# Side-chain chemistry at a minibinder interface

The target was a DUF2190 family protein from Roseomonas.

Target sequence: MQNFVQVGEQLRFTAPRDLASGEGVIVGAYFLVSTTAVKSGQQGIGRRVGVVRQPKATGALTEMQKVYWDDTNKVVTGTATGNRLIGASTKAQASADATVEVCLSGQPV

Starting binder sequence: PDKEFLQDVLDNADEDSKDNLAAAFVYIAMNTGFELPVDVDTSYMSTFEAFDEYMAKLAGFSLDEIKSYAKQLIDYL

Modelled complex:
Amino acid sequence: MQNFVQVGEQLRFTAPRDLASGEGVIVGAYFLVSTTAVKSGQQGIGRRVGVVRQPKATGALTEMQKVYWDDTNKVVTGTATGNRLIGASTKAQASADATVEVCLSGQPV
Amino acid sequence: PDKEFLQDVLDNADEDSKDNLAAAFVYIAMNTGFELPVDVDTSYMSTFEAFDEYMAKLAGFSLDEIKSYAKQLIDYL
Repeated sequence: MQNFVQVGEQLRFTAPRDLASGEGVIVGAYFLVSTTAVKSGQQGIGRRVGVVRQPKATGALTEMQKVYWDDTNKVVTGTATGNRLIGASTKAQASADATVEVCLSGQPV
Repeated sequence: PDKEFLQDVLDNADEDSKDNLAAAFVYIAMNTGFELPVDVDTSYMSTFEAFDEYMAKLAGFSLDEIKSYAKQLIDYL
């Protein structure tokens, strides 16, 4: 195989805004988790797959429930309408829990 | 692609973005087989575990040290 470039579990990206380390971001068709803090307009490395903890909207989640990124509020939600499917919650979460563990699907969103 | 990417990250690196330069360096070094300047036994590690362990080891390096290693990798590429 002579056209292999890289594994693709982490991707190079251009930050569309200032990002903290571990912050989730939509970059074109992907949801990425920045591995470091990255300034707007600069390039960084984003994790496309894996289990990540992210800020969560109010609302209970069940184990292995589909979860969506709310790009307006920068939180993970169980509400599909207006939001982008990014994977599933790896465990049940109480409505008031501040964070959620997400197994990222790594698919275009 | 890798050389231009690493050069761009290097050119924009400062103390606030040291970890981003380290991440770019480790990412490309792992993909190309360039010898990383830290000793990590990656036998039985996933790619993510290895990346995170290299990042932890490089966290103690100065910006100047990371820049120096990034320049060496650019020259290797």

Every structure and binding outcome here was predicted by computation, and none was measured.

## Helices 2 and 3

Placed in the starting binder, which served as the first template, p.Asn20Leu and p.Asp52Glu seemed unfavorable to predicted binding. Binder Asn20 had hydrogen-bonded to target Thr36 and the Gln43 backbone, while binder Asp52 had formed a salt bridge with target Arg47. Leucine's side chain cannot hydrogen-bond, a plausible cost, but the candidate could not be positioned reliably.

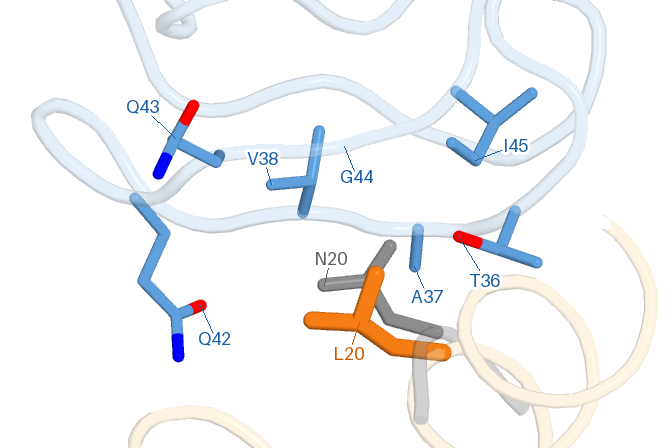
Binder edit p.Asn20Leu near target Thr36 and Gln43, with the old side chain gray, the new one orange and target residues blue. The close-ups each come from a single predicted structure, whose polar contacts are dashed; the text follows the consensus of the predictions, so the two can differ.

With p.Asn31Gln and p.Phe48Met, the binder was predicted to outperform the template by a wide margin. Binder Met48 lay against target Glu9, Gln10, Arg47 and Val49, as phenylalanine had. Binder Asn31 had rested on target Gln6, whereas Gln31 only grazed Val5 and Gln6. Flexible methionine may have fitted better, though the contacts did not explain the gain. This candidate became the template.

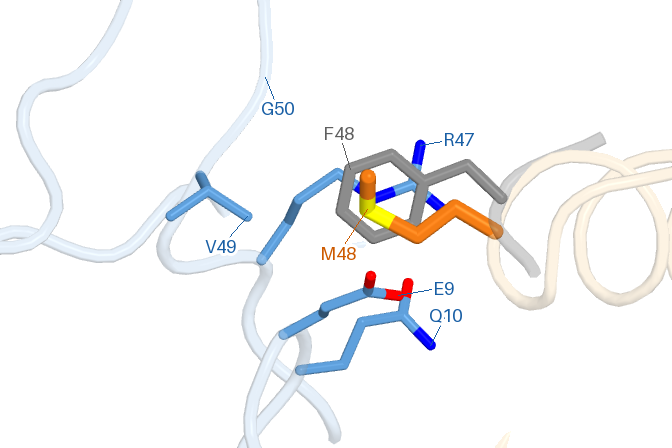
Binder edit p.Phe48Met beside target Glu9, Gln10, Arg47 and Val49.

The edits p.Asp16His and p.Asn20Asp sent predicted binding far below the template's. Binder Asp16 had only brushed target Lys39, and no dependable bound arrangement emerged afterward. Aspartate resembles asparagine in shape but lacks its hydrogen-bond donor, which binder position 20 may have needed for the target Gln43 backbone.

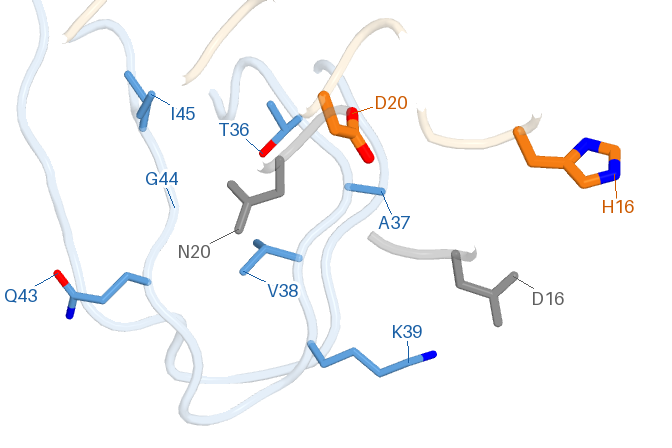
Binder edits p.Asn20Asp and p.Asp16His near target Thr36, Lys39 and Gln43.

## Around target Arg12 and Ile45

In the template, p.Phe5Trp and p.Asp8Asn appeared strongly unfavorable to modelled binding. Binder Trp5 kept phenylalanine's packing against target Arg12, Gln43 and Ile45 and added a hydrogen bond to Gln43. Binder Asn8, however, lost aspartate's hydrogen bond to that same glutamine. Either this loss or the bulk of the indole could have been responsible.

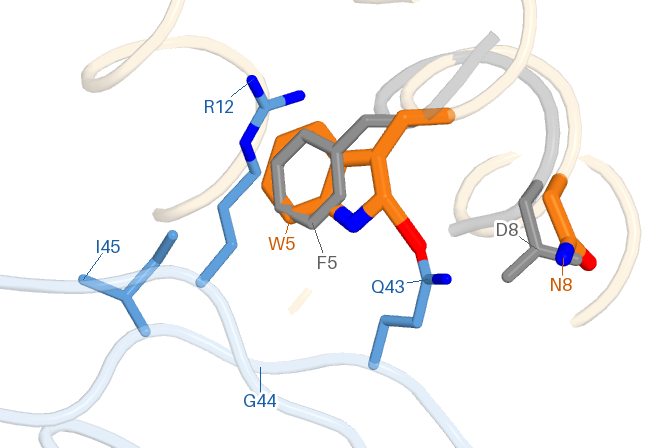
Binder edits p.Phe5Trp and p.Asp8Asn beside target Arg12, Gln43 and Ile45.

A candidate carrying p.Asp2Tyr and p.Tyr27Ser was predicted to underperform the template severely. Binder Tyr2 exchanged a salt bridge with target Arg12 for packing on it and a hydrogen bond to the target Val5 backbone. Binder Tyr27 had hydrogen-bonded to target Gln6 and the Gln10 backbone while covering Gln10, Arg12 and Ile45; little Ser27 reached only Ile45. Both edits thus probably loosened the hold on Arg12.

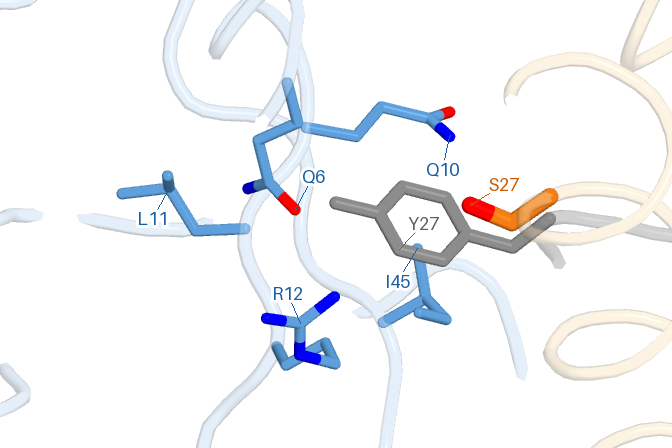
Binder edit p.Tyr27Ser among target Gln6, Gln10, Arg12 and Ile45.

With p.Phe5Tyr and p.Phe51Leu on the binder, computed binding fell steeply against the template. Binder Phe5 had covered target Arg12, Gln43 and Ile45, and binder Phe51 had met target Gln10 and Thr35. The new complex was too uncertain to show whether the added hydroxyl or the lost ring mattered more.

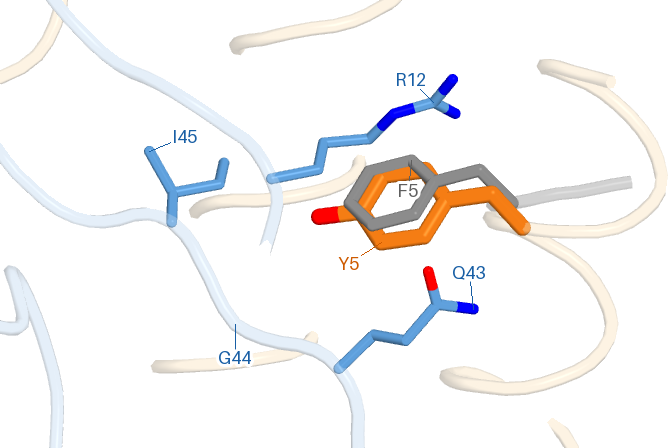
Binder edit p.Phe5Tyr near target Arg12, Gln43 and Ile45.

The pair p.Phe5Met and p.Tyr27Glu seemed to weaken the template's predicted binding. Binder Met5 retained target Arg12 and Gln43 but lost Ile45. Binder Glu27 hydrogen-bonded to target Gln10 and touched Ile45, giving up tyrosine's contacts with Gln6 and Arg12. New packing of binder Ala23 on target Ile45 and a hydrogen bond from binder Gln31 to target Arg12 apparently did not compensate.

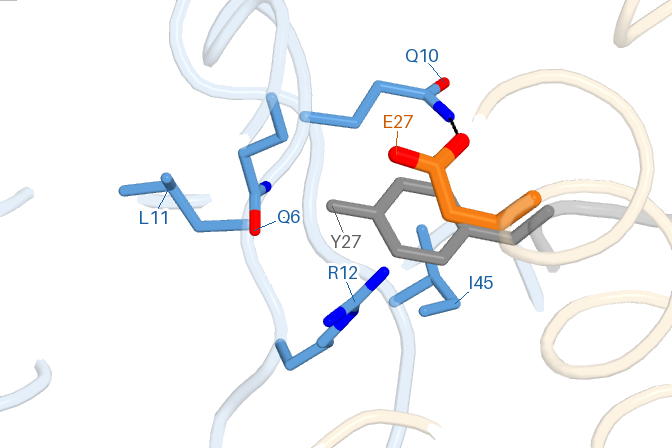
Binder edit p.Tyr27Glu beside target Gln10, Arg12 and Ile45.

Assessed with p.Asp2Gln and p.Tyr27Leu, the binder underperformed the template in the prediction. Its neutral Gln2 scarcely reached target Arg12, ending the salt bridge, and its Leu27 kept only target Ile45. Binder Val9 also came off target Gln43. Hydrophobic packing seemed insufficient to replace the lost polar interactions.

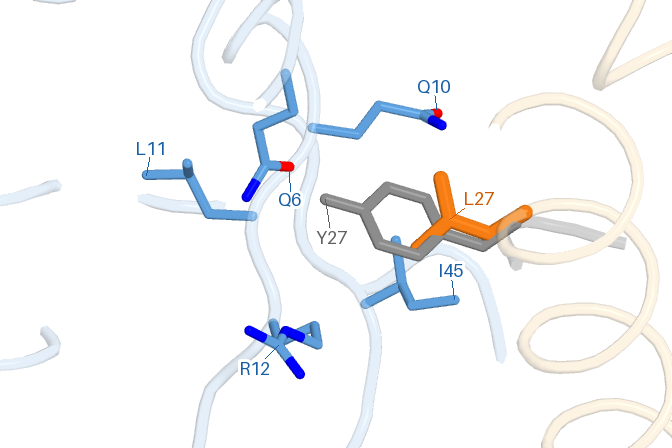
Binder edit p.Tyr27Leu near target Gln6, Gln10, Arg12 and Ile45.

Introducing p.Asp2Phe and p.Asp52Asn put expected binding far below the template's. The two binder aspartates had paired with target Arg12 and Arg47, respectively. No trustworthy placement was obtained, but neutral side chains cannot form salt bridges, so lost charge pairing was a reasonable explanation.

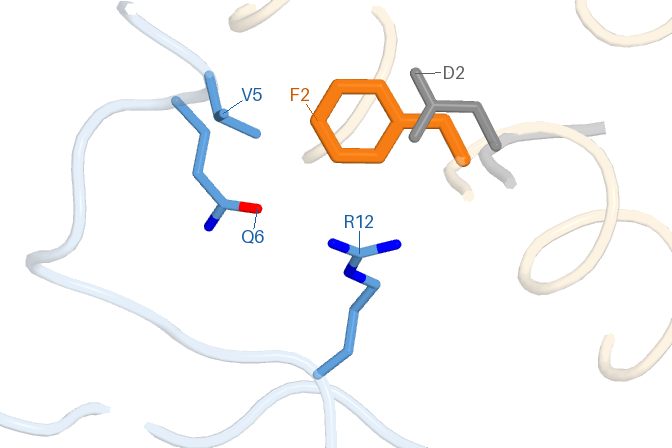
Binder edit p.Asp2Phe beside target Val5, Gln6 and Arg12.

Placed in the template, p.Tyr27Glu and p.Ile28Val seemed favorable to predicted binding. This time binder Glu27 formed a salt bridge with target Arg12 and kept Ile45, perhaps repaying the loss of tyrosine's hydrogen bonds. Binder Val28 skimmed target Arg12, whereas isoleucine had made no lasting contact. Binder Gln31 gained a hydrogen bond to the target Val5 backbone, and binder Val9 left target Gln43. Glutamate had behaved differently alongside p.Phe5Met, suggesting that its value depended on its neighbors. Both edits were carried forward.

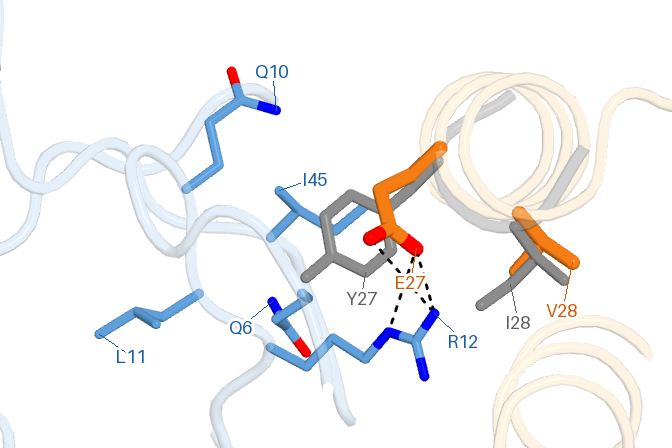
Binder edits p.Tyr27Glu and p.Ile28Val near target Gln10, Arg12 and Ile45.

The candidate with p.Phe5Asp and p.Gln31Val was computed to trail the template by far. Binder Asp5 touched target Arg12 but no longer Gln43 or Ile45, and binder Val31 lost the hydrogen bond to target Val5. Although binder Glu27 gained packing on target Arg12, binder Asp2 lost its salt bridge there. Another carboxylate may have overcrowded this region with negative charge.

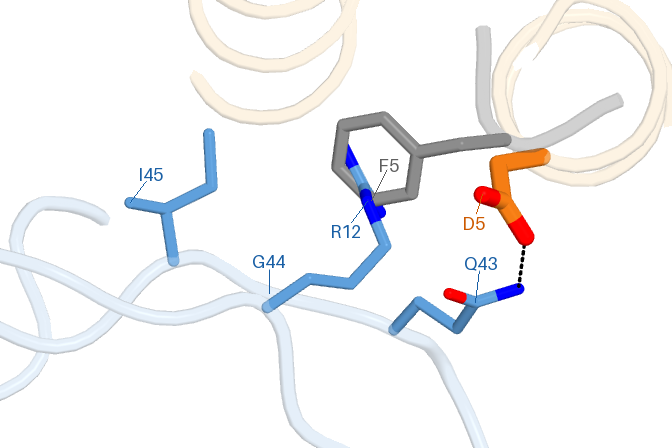
Binder edit p.Phe5Asp beside target Arg12, Gln43 and Ile45.

## The patch around target Val49

With p.Ala24Val and p.Met48Phe, modelled binding went down relative to the template. Binder Val24 settled against target Ile45, which alanine had hardly reached, and binder Val9 regained target Gln43. Binder Phe48 kept methionine's target partners, Glu9, Gln10, Arg47 and Val49. These contacts did not account for the decline.

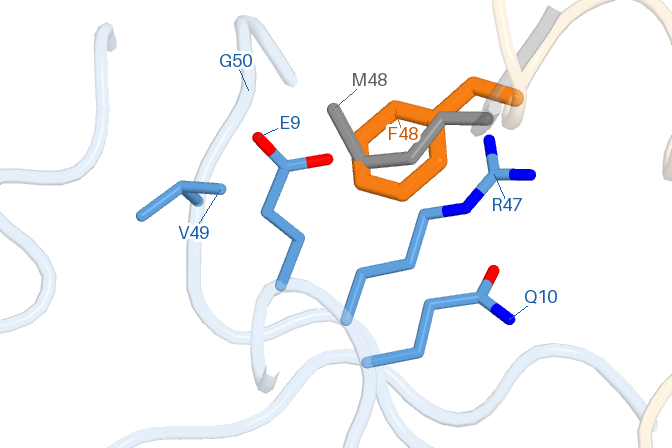
Binder edit p.Met48Phe among target Glu9, Gln10, Arg47 and Val49.

Combining p.Ser17Asn with p.Met48Phe in the template appeared unfavorable to predicted binding. Binder Asn17 added a hydrogen bond to target Gln42 where serine had no stable contact, and binder Phe48 again kept the same partners. Methionine had been on the better side of each comparison with phenylalanine, suggesting a preference for a flexible chain, although another edit always accompanied the swap.

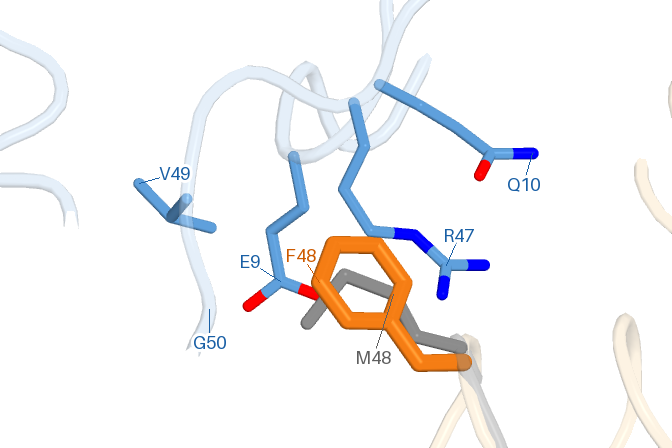
Binder edit p.Met48Phe near target Glu9, Gln10, Arg47 and Val49.

## The binder loop and target Lys39

Given p.Asp14Glu and p.Asn20Asp, the binder was predicted to underperform the template greatly. Its Asp14 had formed a salt bridge with target Lys39, and its Asn20 had bonded to target Thr36 and Gln43. The new contacts could not be established. Glutamate preserved the loop's charge, so suspicion fell more on p.Asn20Asp, which had also figured in an earlier large drop.

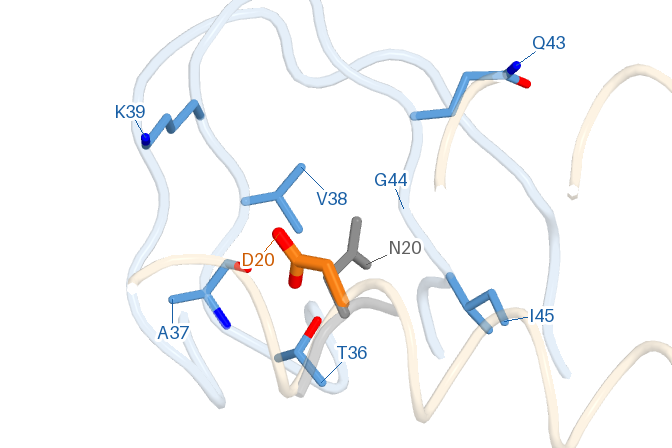
Binder edit p.Asn20Asp, overlaid on the earlier design's pose, near target Thr36, Lys39 and Gln43.

The edits p.Asp14Trp and p.Asp19Glu lowered computed binding relative to the template. Binder Trp14 lay against target Lys39 and Gln42 in place of the salt bridge, while binder Glu19 kept aspartate's contact with target Thr36. Aromatic surface was probably a poor exchange for a complementary charge.

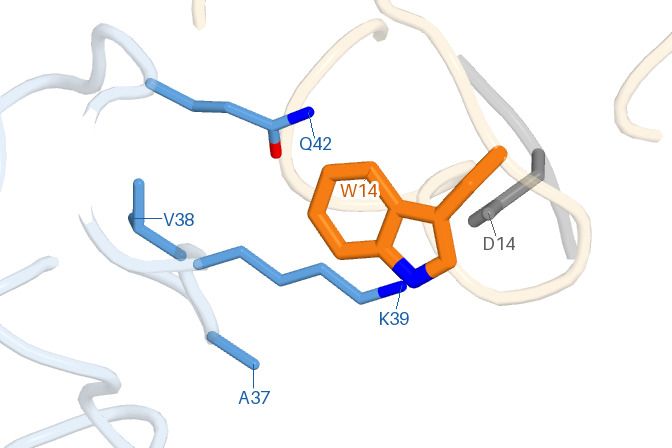
Binder edit p.Asp14Trp beside target Lys39 and Gln42.

## The target's N-terminal loop

In the template, p.Gln31Asn and p.Thr47Tyr appeared favorable to modelled binding. Binder Asn31, a return to the starting residue, kept glutamine's hydrogen bond to the target Val5 backbone and its packing on Gln6. Binder Thr47 had only grazed target Glu9, whereas Tyr47 reached target Val7 and Gln10. The ring's added packing was the likelier contributor, though it was not tested alone. This candidate became the template.

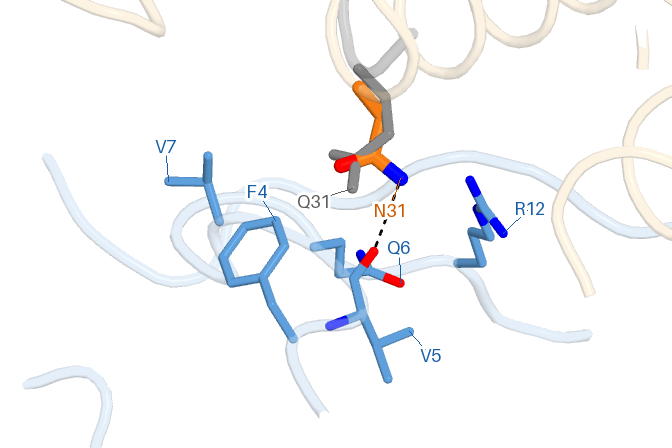
Binder edit p.Gln31Asn near target Val5, Gln6 and Val7.

## Around target Thr36 and Gln43

A binder bearing p.Asn20Gln and p.Glu27Ala was expected to underperform the template. Its longer Gln20 kept the bond to the target Gln43 backbone but switched from Thr36 to Gln42, and binder Asn12 lost its packing on that target glutamine. Binder Ala27 still touched target Ile45 but could not pair with Arg12. Either disruption could have contributed.

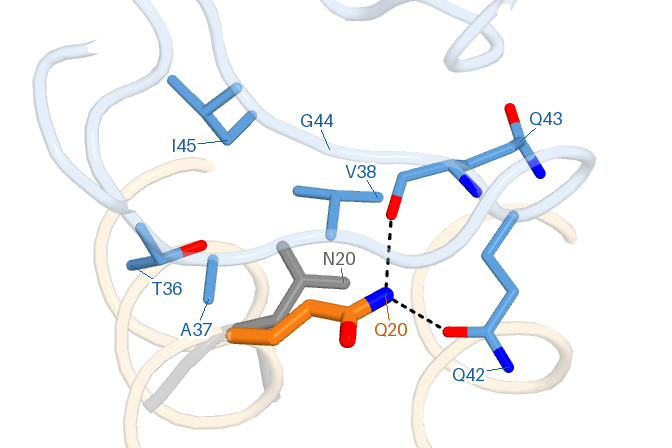
Binder edit p.Asn20Gln beside target Thr36, Gln42 and Gln43.

With p.Phe5Asn and p.Phe51Ser, predicted binding dropped far below the template's. Small polar groups replaced the binder rings that had covered target Arg12, Gln43 and Ile45 at one site and Gln10 and Thr35 at the other. Lost packing was a likely cause, though the bound geometry remained unresolved.

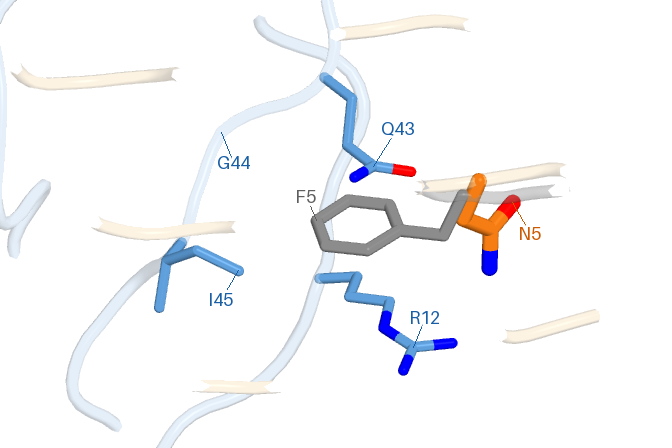
Binder edit p.Phe5Asn near target Arg12, Gln43 and Ile45.

Placed in the template, p.Asp19Tyr and p.Asn20Thr seemed highly unfavorable to computed binding. Binder Tyr19 stayed against target Thr36. Binder Thr20 still hydrogen-bonded to Thr36, but its backbone partner on the target changed from Gln43 to Ala37. The identity of that partner may have mattered, although tyrosine's bulk or the lost charge could also have hurt.

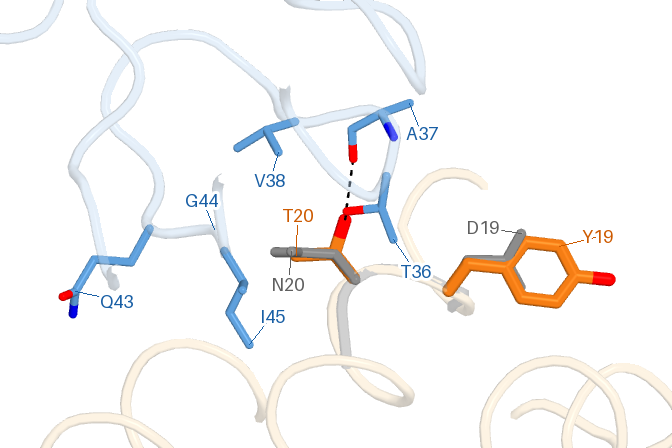
Binder edits p.Asn20Thr and p.Asp19Tyr beside target Thr36, Ala37 and Gln43.

## The whole interface

The best design overall was the candidate that introduced p.Gln31Asn and p.Thr47Tyr. It differed from the start by p.Tyr27Glu, p.Ile28Val, p.Thr47Tyr and p.Phe48Met, and was predicted to bind far better, with a confidently modelled interface.

Final binder sequence: PDKEFLQDVLDNADEDSKDNLAAAFVEVAMNTGFELPVDVDTSYMSYMEAFDEYMAKLAGFSLDEIKSYAKQLIDYL

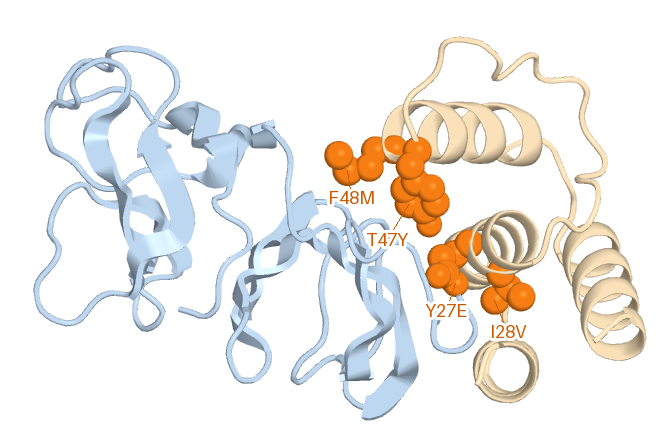
The final complex, with the target pale blue, the binder pale orange and side chains that differ from the start as orange spheres.

The predictions favored acidic binder residues opposite the target's positive charges: Asp2 and Glu27 for target Arg12, Asp14 for target Lys39, and Asp52 for target Arg47. For packing, they favored binder Phe5 over target Arg12, Gln43 and Ile45, binder Phe51 against target Gln10 and Thr35, binder Tyr47 beside target Val7, and flexible binder Met48 near target Val49. Short amides supplied hydrogen bonds to the target backbone, from binder Asn20 to target Gln43 and from binder Asn31 to target Val5, where glutamine could also reach.

Because edits came in pairs, these individual preferences remained inferences. The predictions most consistently argued against replacing binder Phe5 or Asn20, even with close chemical relatives. They also disfavored trading salt bridges for bulk and restoring phenylalanine at binder position 48. Added contacts alone did not ensure better predicted binding, which appeared to depend on each side chain's charge, shape and reach suiting its part of the target.